Biochemist: A lone tryptophan sits near the C-terminus of our target, a LuxR family regulatory protein from Thermoflexibacter ruber, or possibly one domain of it. The binder is a nanobody, numbered sequentially along its chain.

Target: MKYLELTREEIHIFKILVENPTKTNEEIGAELIRSPHTIAAHVRSILSKLDLKSRYELLSYALKNGLYAVKGKSGEASGEWSGI

Starting nanobody: QVQLVESGGGSVQAGGSLRLSCAASGYTHSIVRMGWFRQAPGKEREGVAALNLLFDTTYYADSVKGRFTVSLDNAKNTVYLQMNSLKPEDTALYYCAAARMTIRPGGPTFIPLYWGQGTQVTVSA

Structural biologist: That tryptophan is Trp81, which lies against the nanobody's framework, CDR1 and CDR2. Every structure and binding effect here is computed, not measured. Each candidate is compared with the incumbent, the best design so far.

Biochemist: Take Arg33Pro, Phe55Leu and Ile111Leu. Arg33 salt-bridges target Glu80, Phe55 nestles against target Phe14, Val18, Leu67 and Tyr68, and Ile111 grazes target Ile84.

Structural biologist: Computed binding goes down sharply, and no reliable pose emerges. Losing both a charge pair and a broad aromatic contact could explain it.

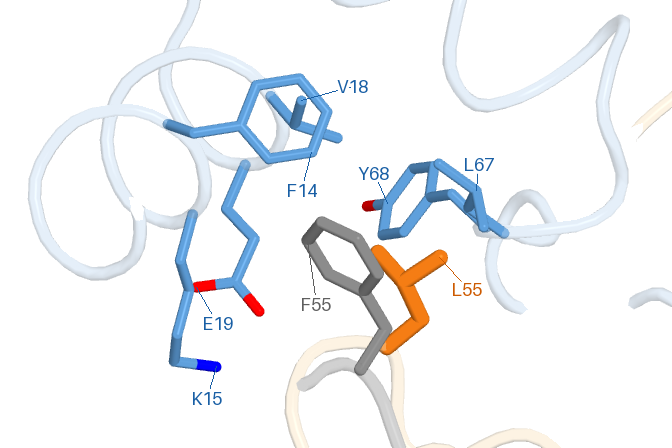
Phe55Leu overlaid on the earlier pose near target Phe14, Val18 and Tyr68, with the old side chain gray, the new orange and the target blue. Dashes in these pictures mark polar contacts in a single prediction; the discussion ignores those that don't recur across predictions.

Biochemist: What about Arg33Ser and Phe55Val at those same contacts, plus Thr58Ser, where threonine brushes target Glu76?

Structural biologist: This candidate is expected to be a much weaker binder, with no convincing placement. Valine probably cannot span the ring's hydrophobic patch, though arginine is missing too.

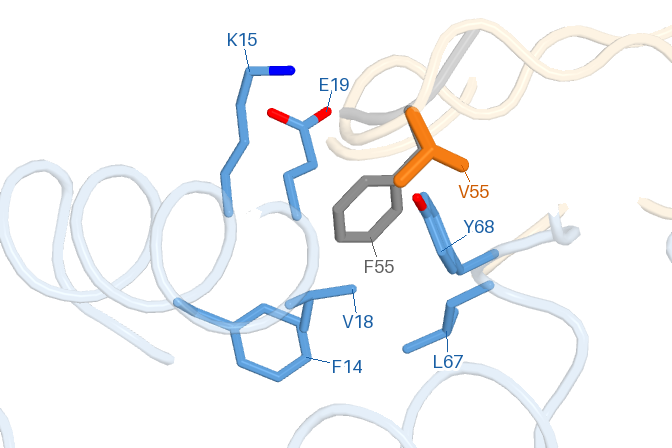
Phe55Val overlaid on the earlier pose near target Val18, Leu67 and Tyr68.

Biochemist: Consider Thr57Ile and Pro105Gly. Thr57 in CDR2 has no lasting contact, and Pro105 in CDR3 rests on target Met1.

Structural biologist: The pair is predicted to boost binding and becomes the incumbent. Gly105 lets go, but Ile57 meets target Tyr68 and Ala69, which plausibly favor a nonpolar neighbor. Contacts rearrange elsewhere too, so the credit is shared.

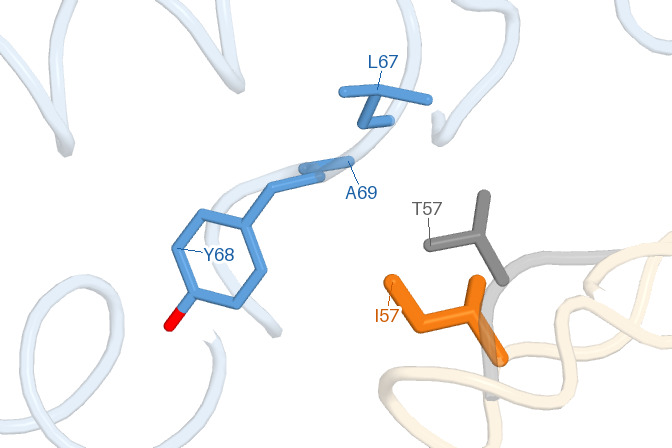
Thr57Ile beside target Leu67, Tyr68 and Ala69.

Biochemist: And Arg33Gly with Pro108Ile? Arg33 now hydrogen-bonds to the target's Gly66 backbone and touches Ile84; Pro108 lies on target Tyr61 and Asn65.

Structural biologist: Computed binding goes down. Ile108 reaches target Phe14, Leu50, Tyr61 and Leu67, but Gly33 only skims Trp81 and the pose moves. The extra packing apparently cannot make up for arginine's reach.

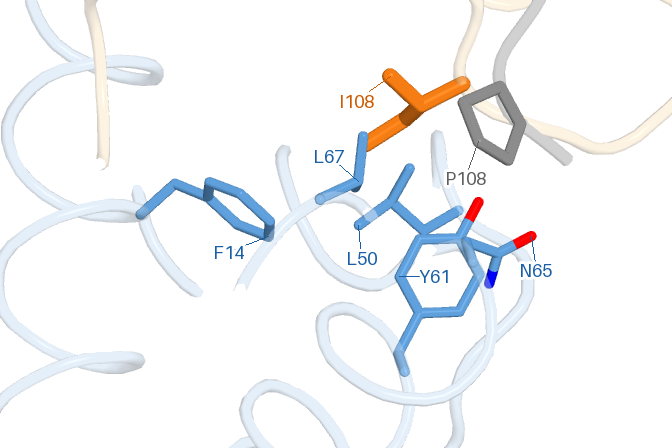
Pro108Ile among target Phe14, Leu50, Tyr61 and Leu67.

Biochemist: Suppose Arg33His replaces that arginine, alongside Ser30Tyr in CDR1, where serine grazes target Glu5 and Ile11.

Structural biologist: They are predicted to diminish binding. Tyr30 leans on target Glu5 and His33 on Trp81, in a shifted pose. Histidine, shorter and mostly neutral, may be unable to keep the backbone bond.

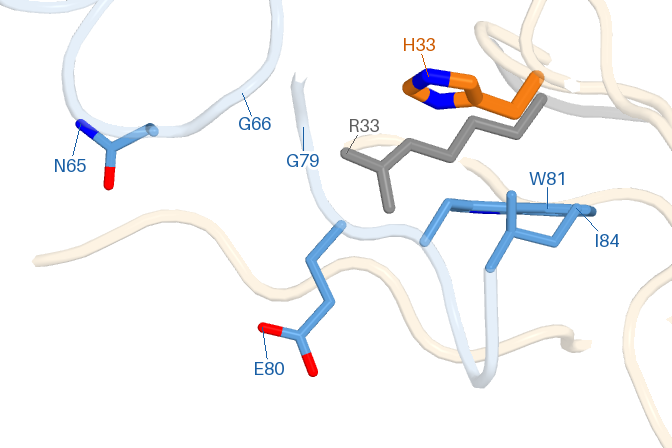
Arg33His near target Gly66, Trp81 and Ile84.

Biochemist: How about Phe55Leu, Tyr59Arg and Ile103Gly? Phe55 covers its hydrophobic patch, and Tyr59 touches target Gly75 and Trp81. Ile103 pairs backbones with target Leu4 and presses against Leu6 and Leu50.

Structural biologist: Computed binding goes down steeply, leaving no trustworthy pose. Stripping hydrophobic bulk from both CDR2 and CDR3 is the likely cause.

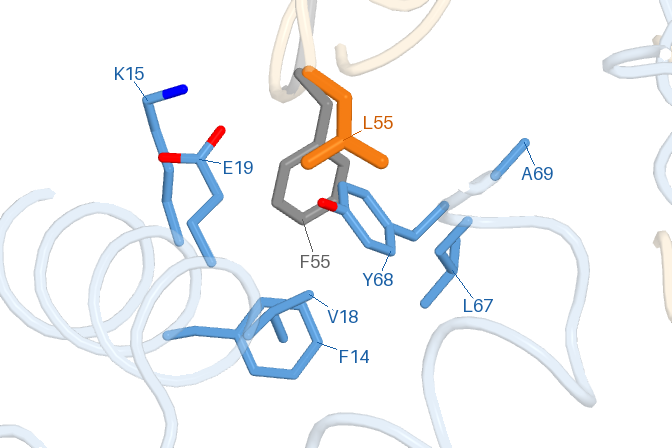
Phe55Leu overlaid on the earlier pose beside target Phe14, Leu67 and Tyr68.

Biochemist: Then Phe55Asn and Ile57Glu, where both old side chains lie against target Tyr68?

Structural biologist: That is expected to be a far weaker binder, and its position is unresolved. Polar groups would presumably shed water here with little in return.

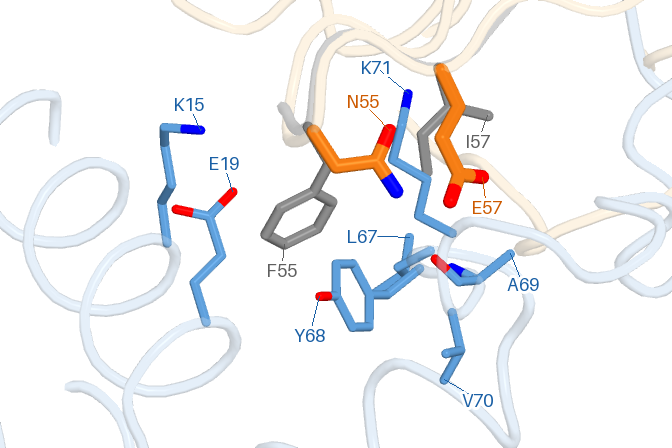
Phe55Asn and Ile57Glu overlaid on the earlier pose near target Leu67, Tyr68 and Ala69.

Biochemist: Take Gly35Leu, Asn52Arg and Leu54Val. Gly35 in CDR1 grazes target Ile84. In CDR2, Asn52 hydrogen-bonds to the target's Leu67 backbone, and Leu54's backbone bonds to target Lys15.

Structural biologist: These are predicted to diminish binding greatly, with no dependable pose. Arginine may be too long for asparagine's close bond, but no change is isolated.

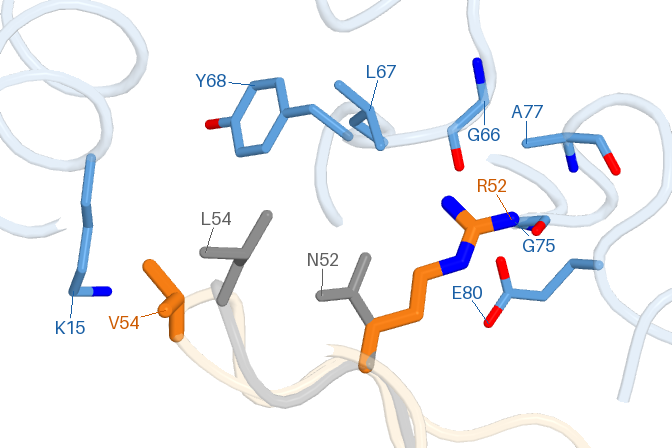
Leu54Val and Asn52Arg overlaid on the earlier pose near target Lys15 and Leu67.

Biochemist: What of Thr58Ile and Thr102Phe? Thr58 has no steady partner, while Thr102 in CDR3 touches target Tyr3 and Glu5.

Structural biologist: Computed binding goes up, and both enter the incumbent. Ile58 pairs backbones with target Gly75. Phe102 keeps threonine's partners, perhaps covering them better with its broad ring. Either change could be responsible.

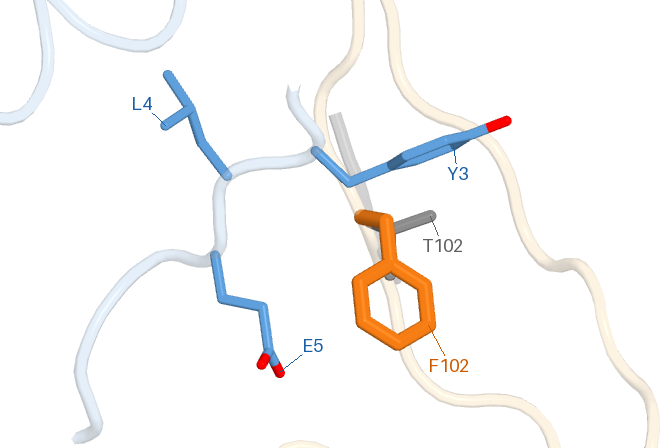
Thr102Phe beside target Tyr3, Leu4 and Glu5.

Biochemist: And Arg33His with Pro108Leu? In this incumbent, Arg33 only brushes target Gly66, and Pro108 sits on target Asn65 and Leu67.

Structural biologist: The candidate is expected to be a much weaker binder and has no credible pose. Such modest contacts don't explain so large a drop.

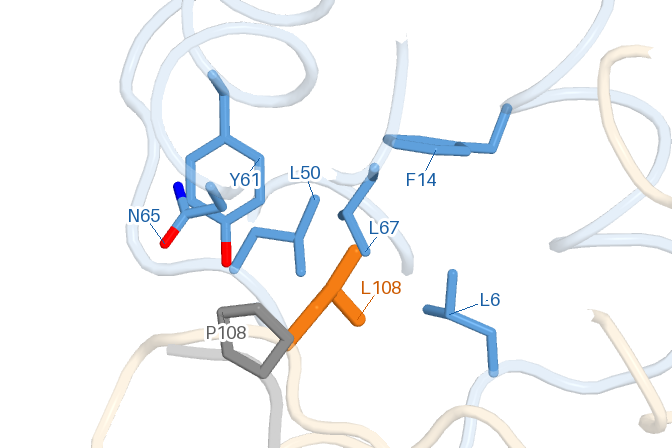
Pro108Leu near target Tyr61, Asn65 and Leu67.

Biochemist: Suppose Arg33His comes instead with Ile58Lys, at the backbone pairing with target Gly75.

Structural biologist: Computed binding goes down, although His33 touches target Ile84 and Lys58 extends the pairing to target Ala77. The contacts offer no clear reason, but every candidate lacking Arg33 so far fares worse.

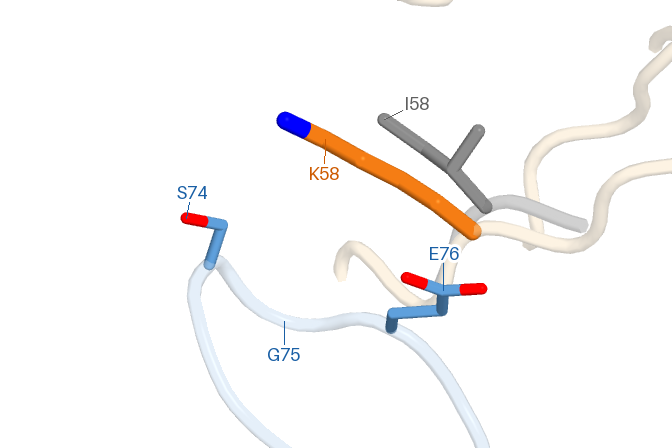
Ile58Lys beside target Ser74, Gly75 and Glu76.

Biochemist: Consider Tyr59Lys and Ile103Thr. Tyr59 rests on target Ala77 and Trp81; Ile103 holds target Leu4 and Leu50.

Structural biologist: Together they are predicted to diminish binding severely. The pose slides, Lys59 merely skims the target's tail, and Thr103 trades the leucines and backbone pairing for target Tyr3. Both sites seem to need larger hydrophobic surfaces.

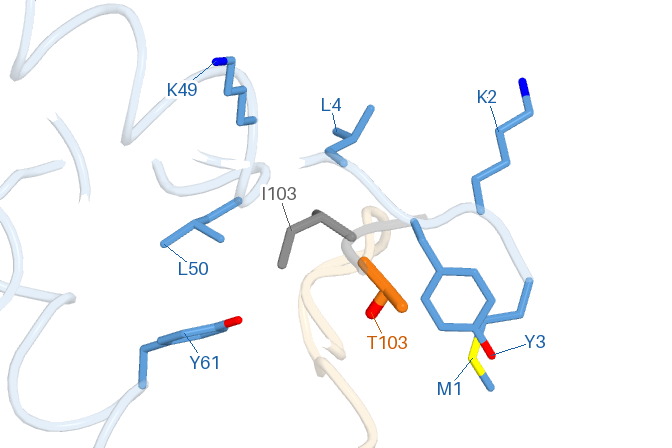
Ile103Thr near target Tyr3, Leu4 and Leu50.

Biochemist: What about Ser30Asn, where serine hydrogen-bonds to target Glu5, with Pro108Leu against target Asn65 and Leu67?

Structural biologist: Computed binding is about level, so the incumbent stays. Asn30 keeps the bond, while Leu108 adds packing on target Tyr61 and backbone bonds to Tyr61 and Asn65. Leucine looks tolerable with Arg33 present, though the additions bring no net gain.

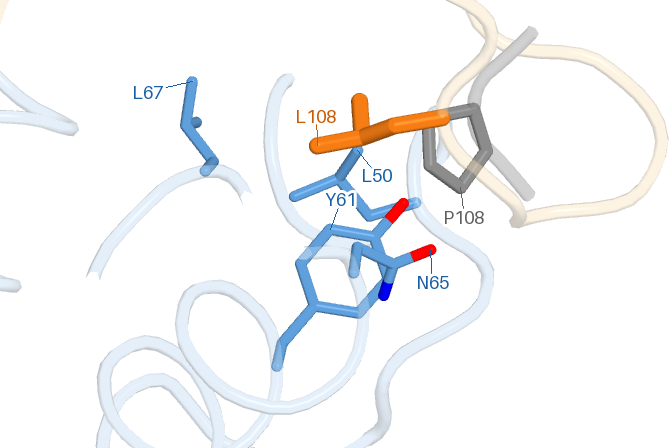
Pro108Leu among target Leu50, Tyr61, Asn65 and Leu67.

Biochemist: Now His29Met and Arg100Tyr. His29 in CDR1 lies against target Arg8, and Arg100 in CDR3 salt-bridges target Glu5.

Structural biologist: Computed binding goes down a long way. Met29 still meets target Arg8, but Tyr100 finds no stable partner, which points toward the lost charge pair.

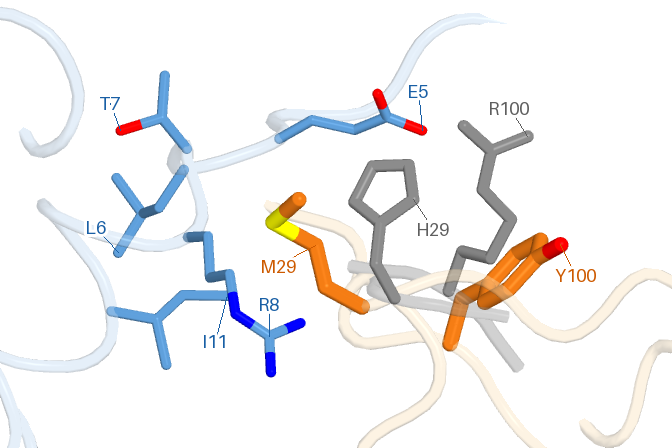
His29Met and Arg100Tyr near target Glu5 and Arg8.

Biochemist: And Arg100Lys at that bridge, with Gly106Ala, where glycine's backbone bonds to target Tyr61?

Structural biologist: This is expected to be a weaker binder. Lys100 preserves the bridge, but Ala106 loses its bond and just grazes target Tyr61 and Asn65. The loop may need glycine's flexibility, or lysine may substitute imperfectly.

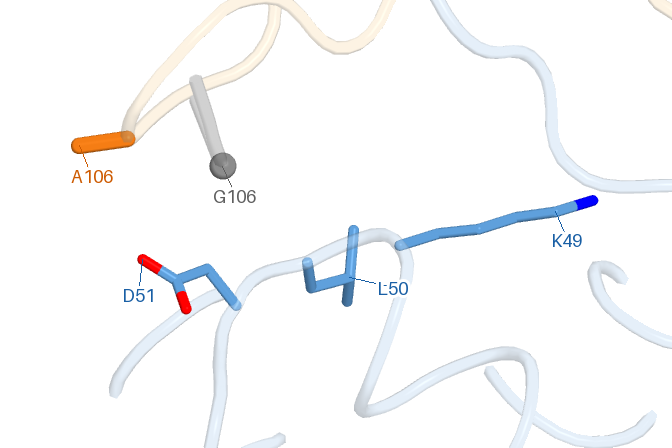
Gly106Ala near target Lys49, Leu50 and Asp51.

Biochemist: Take Asp56Val, Tyr59Phe and Gly106Asp. Asp56 in CDR2 salt-bridges target Lys15, Tyr59 touches target Ala77 and Trp81, and Gly106 bonds to target Tyr61.

Structural biologist: The trio is predicted to diminish binding heavily. Val56 loses contact, Phe59 moves to target Gly66, Ser78 and Gly79, and Asp106 only brushes target Asn65. The vanished polar links and tryptophan contact could all contribute.

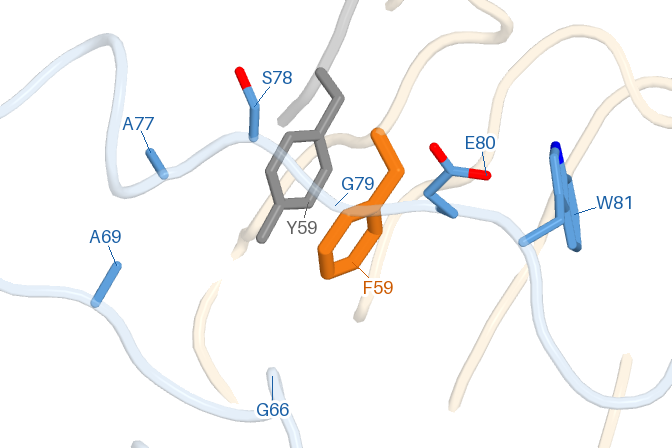
Tyr59Phe near target Gly66, Ser78, Gly79 and Trp81.

Biochemist: How about Ile57Thr and Arg100Gln? Ile57 now lies against target Ala69, Lys71 and Ala77, and Arg100 pairs with target Glu5.

Structural biologist: Computed binding goes down. In an altered pose, Thr57 hydrogen-bonds to target Glu80 and Gln100 touches target Tyr3. These seem poor compensation for the nonpolar packing and salt bridge.

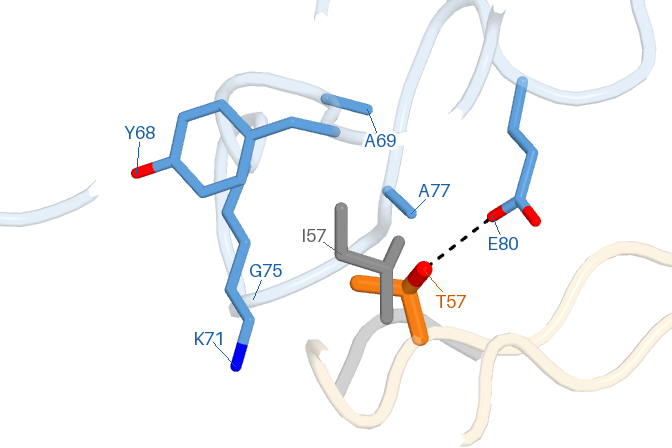
Ile57Thr near target Ala69, Lys71, Ala77 and Glu80.

Biochemist: Then Gly35Leu, Ile58Lys and Pro108Leu? Gly35 grazes target Ile84, Ile58 pairs with target Gly75, and Pro108 sits on target Asn65 and Leu67.

Structural biologist: This candidate is expected to be a stronger binder and becomes the incumbent. Leu35 packs against target Ile84, Lys58 pairs backbones with Gly75 and Ala77, and Leu108 adds Tyr61 and a backbone bond to Asn65. The nanobody's Arg33 also gains a bond to the target's Ile84 backbone. A tighter hold on the tail may explain it. Each change also appears in a losing candidate, so context evidently matters.

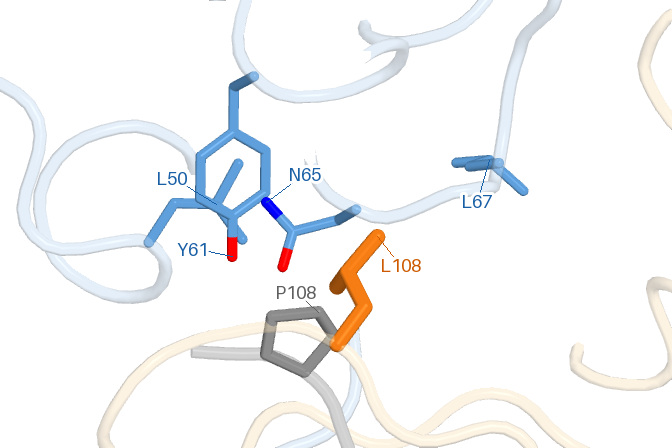
Pro108Leu against target Leu50, Tyr61, Asn65 and Leu67.

Biochemist: Which design is best overall?

Structural biologist: That last one, carrying Gly35Leu, Thr57Ile, Thr58Lys, Thr102Phe, Pro105Gly and Pro108Leu. It is expected to be a far stronger binder than the start, though its modelled interface is only moderately confident.

Final nanobody: QVQLVESGGGSVQAGGSLRLSCAASGYTHSIVRMLWFRQAPGKEREGVAALNLLFDIKYYADSVKGRFTVSLDNAKNTVYLQMNSLKPEDTALYYCAAARMFIRGGGLTFIPLYWGQGTQVTVSA

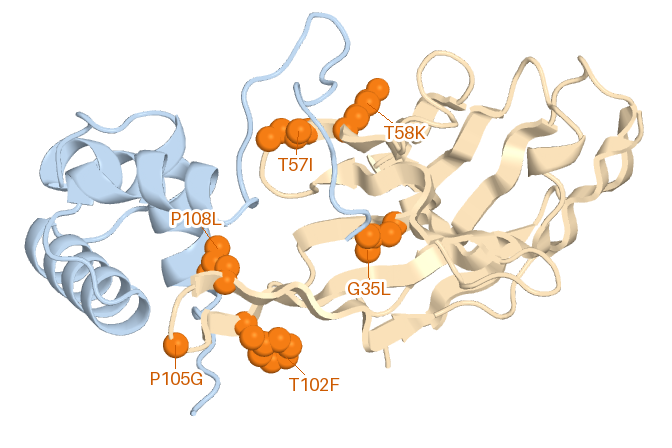
The whole final complex, with the target pale blue, the nanobody pale orange and side chains that differ from the start as orange spheres.

Biochemist: So what does this target want from a binder?

Structural biologist: The predictions favor hydrophobic packing bordered by polar links. In CDR2, that means aromatic Phe55 against target Val18, Leu67 and Tyr68, nonpolar Ile57 beside it, and Tyr59 on Trp81. Compact Asn52 bonds to the target's backbone, as does Lys58 through its own backbone, and acidic Asp56 suits target Lys15.

In CDR3, they favor Arg100 opposite target Glu5, bulky Phe102 on target Tyr3, Ile103 among the target's leucines, and glycine at 106. In CDR1, long, charged Arg33 reaches the target's backbone, and with it present, leucines at 35 and 108 fit against target Ile84 and Tyr61, respectively.

The predictions argue against replacing Arg33, shrinking Phe55 or Ile103, making position 57 polar, and giving up Tyr59, Arg100 or Gly106. Since the changes always come in groups, each preference remains an inference.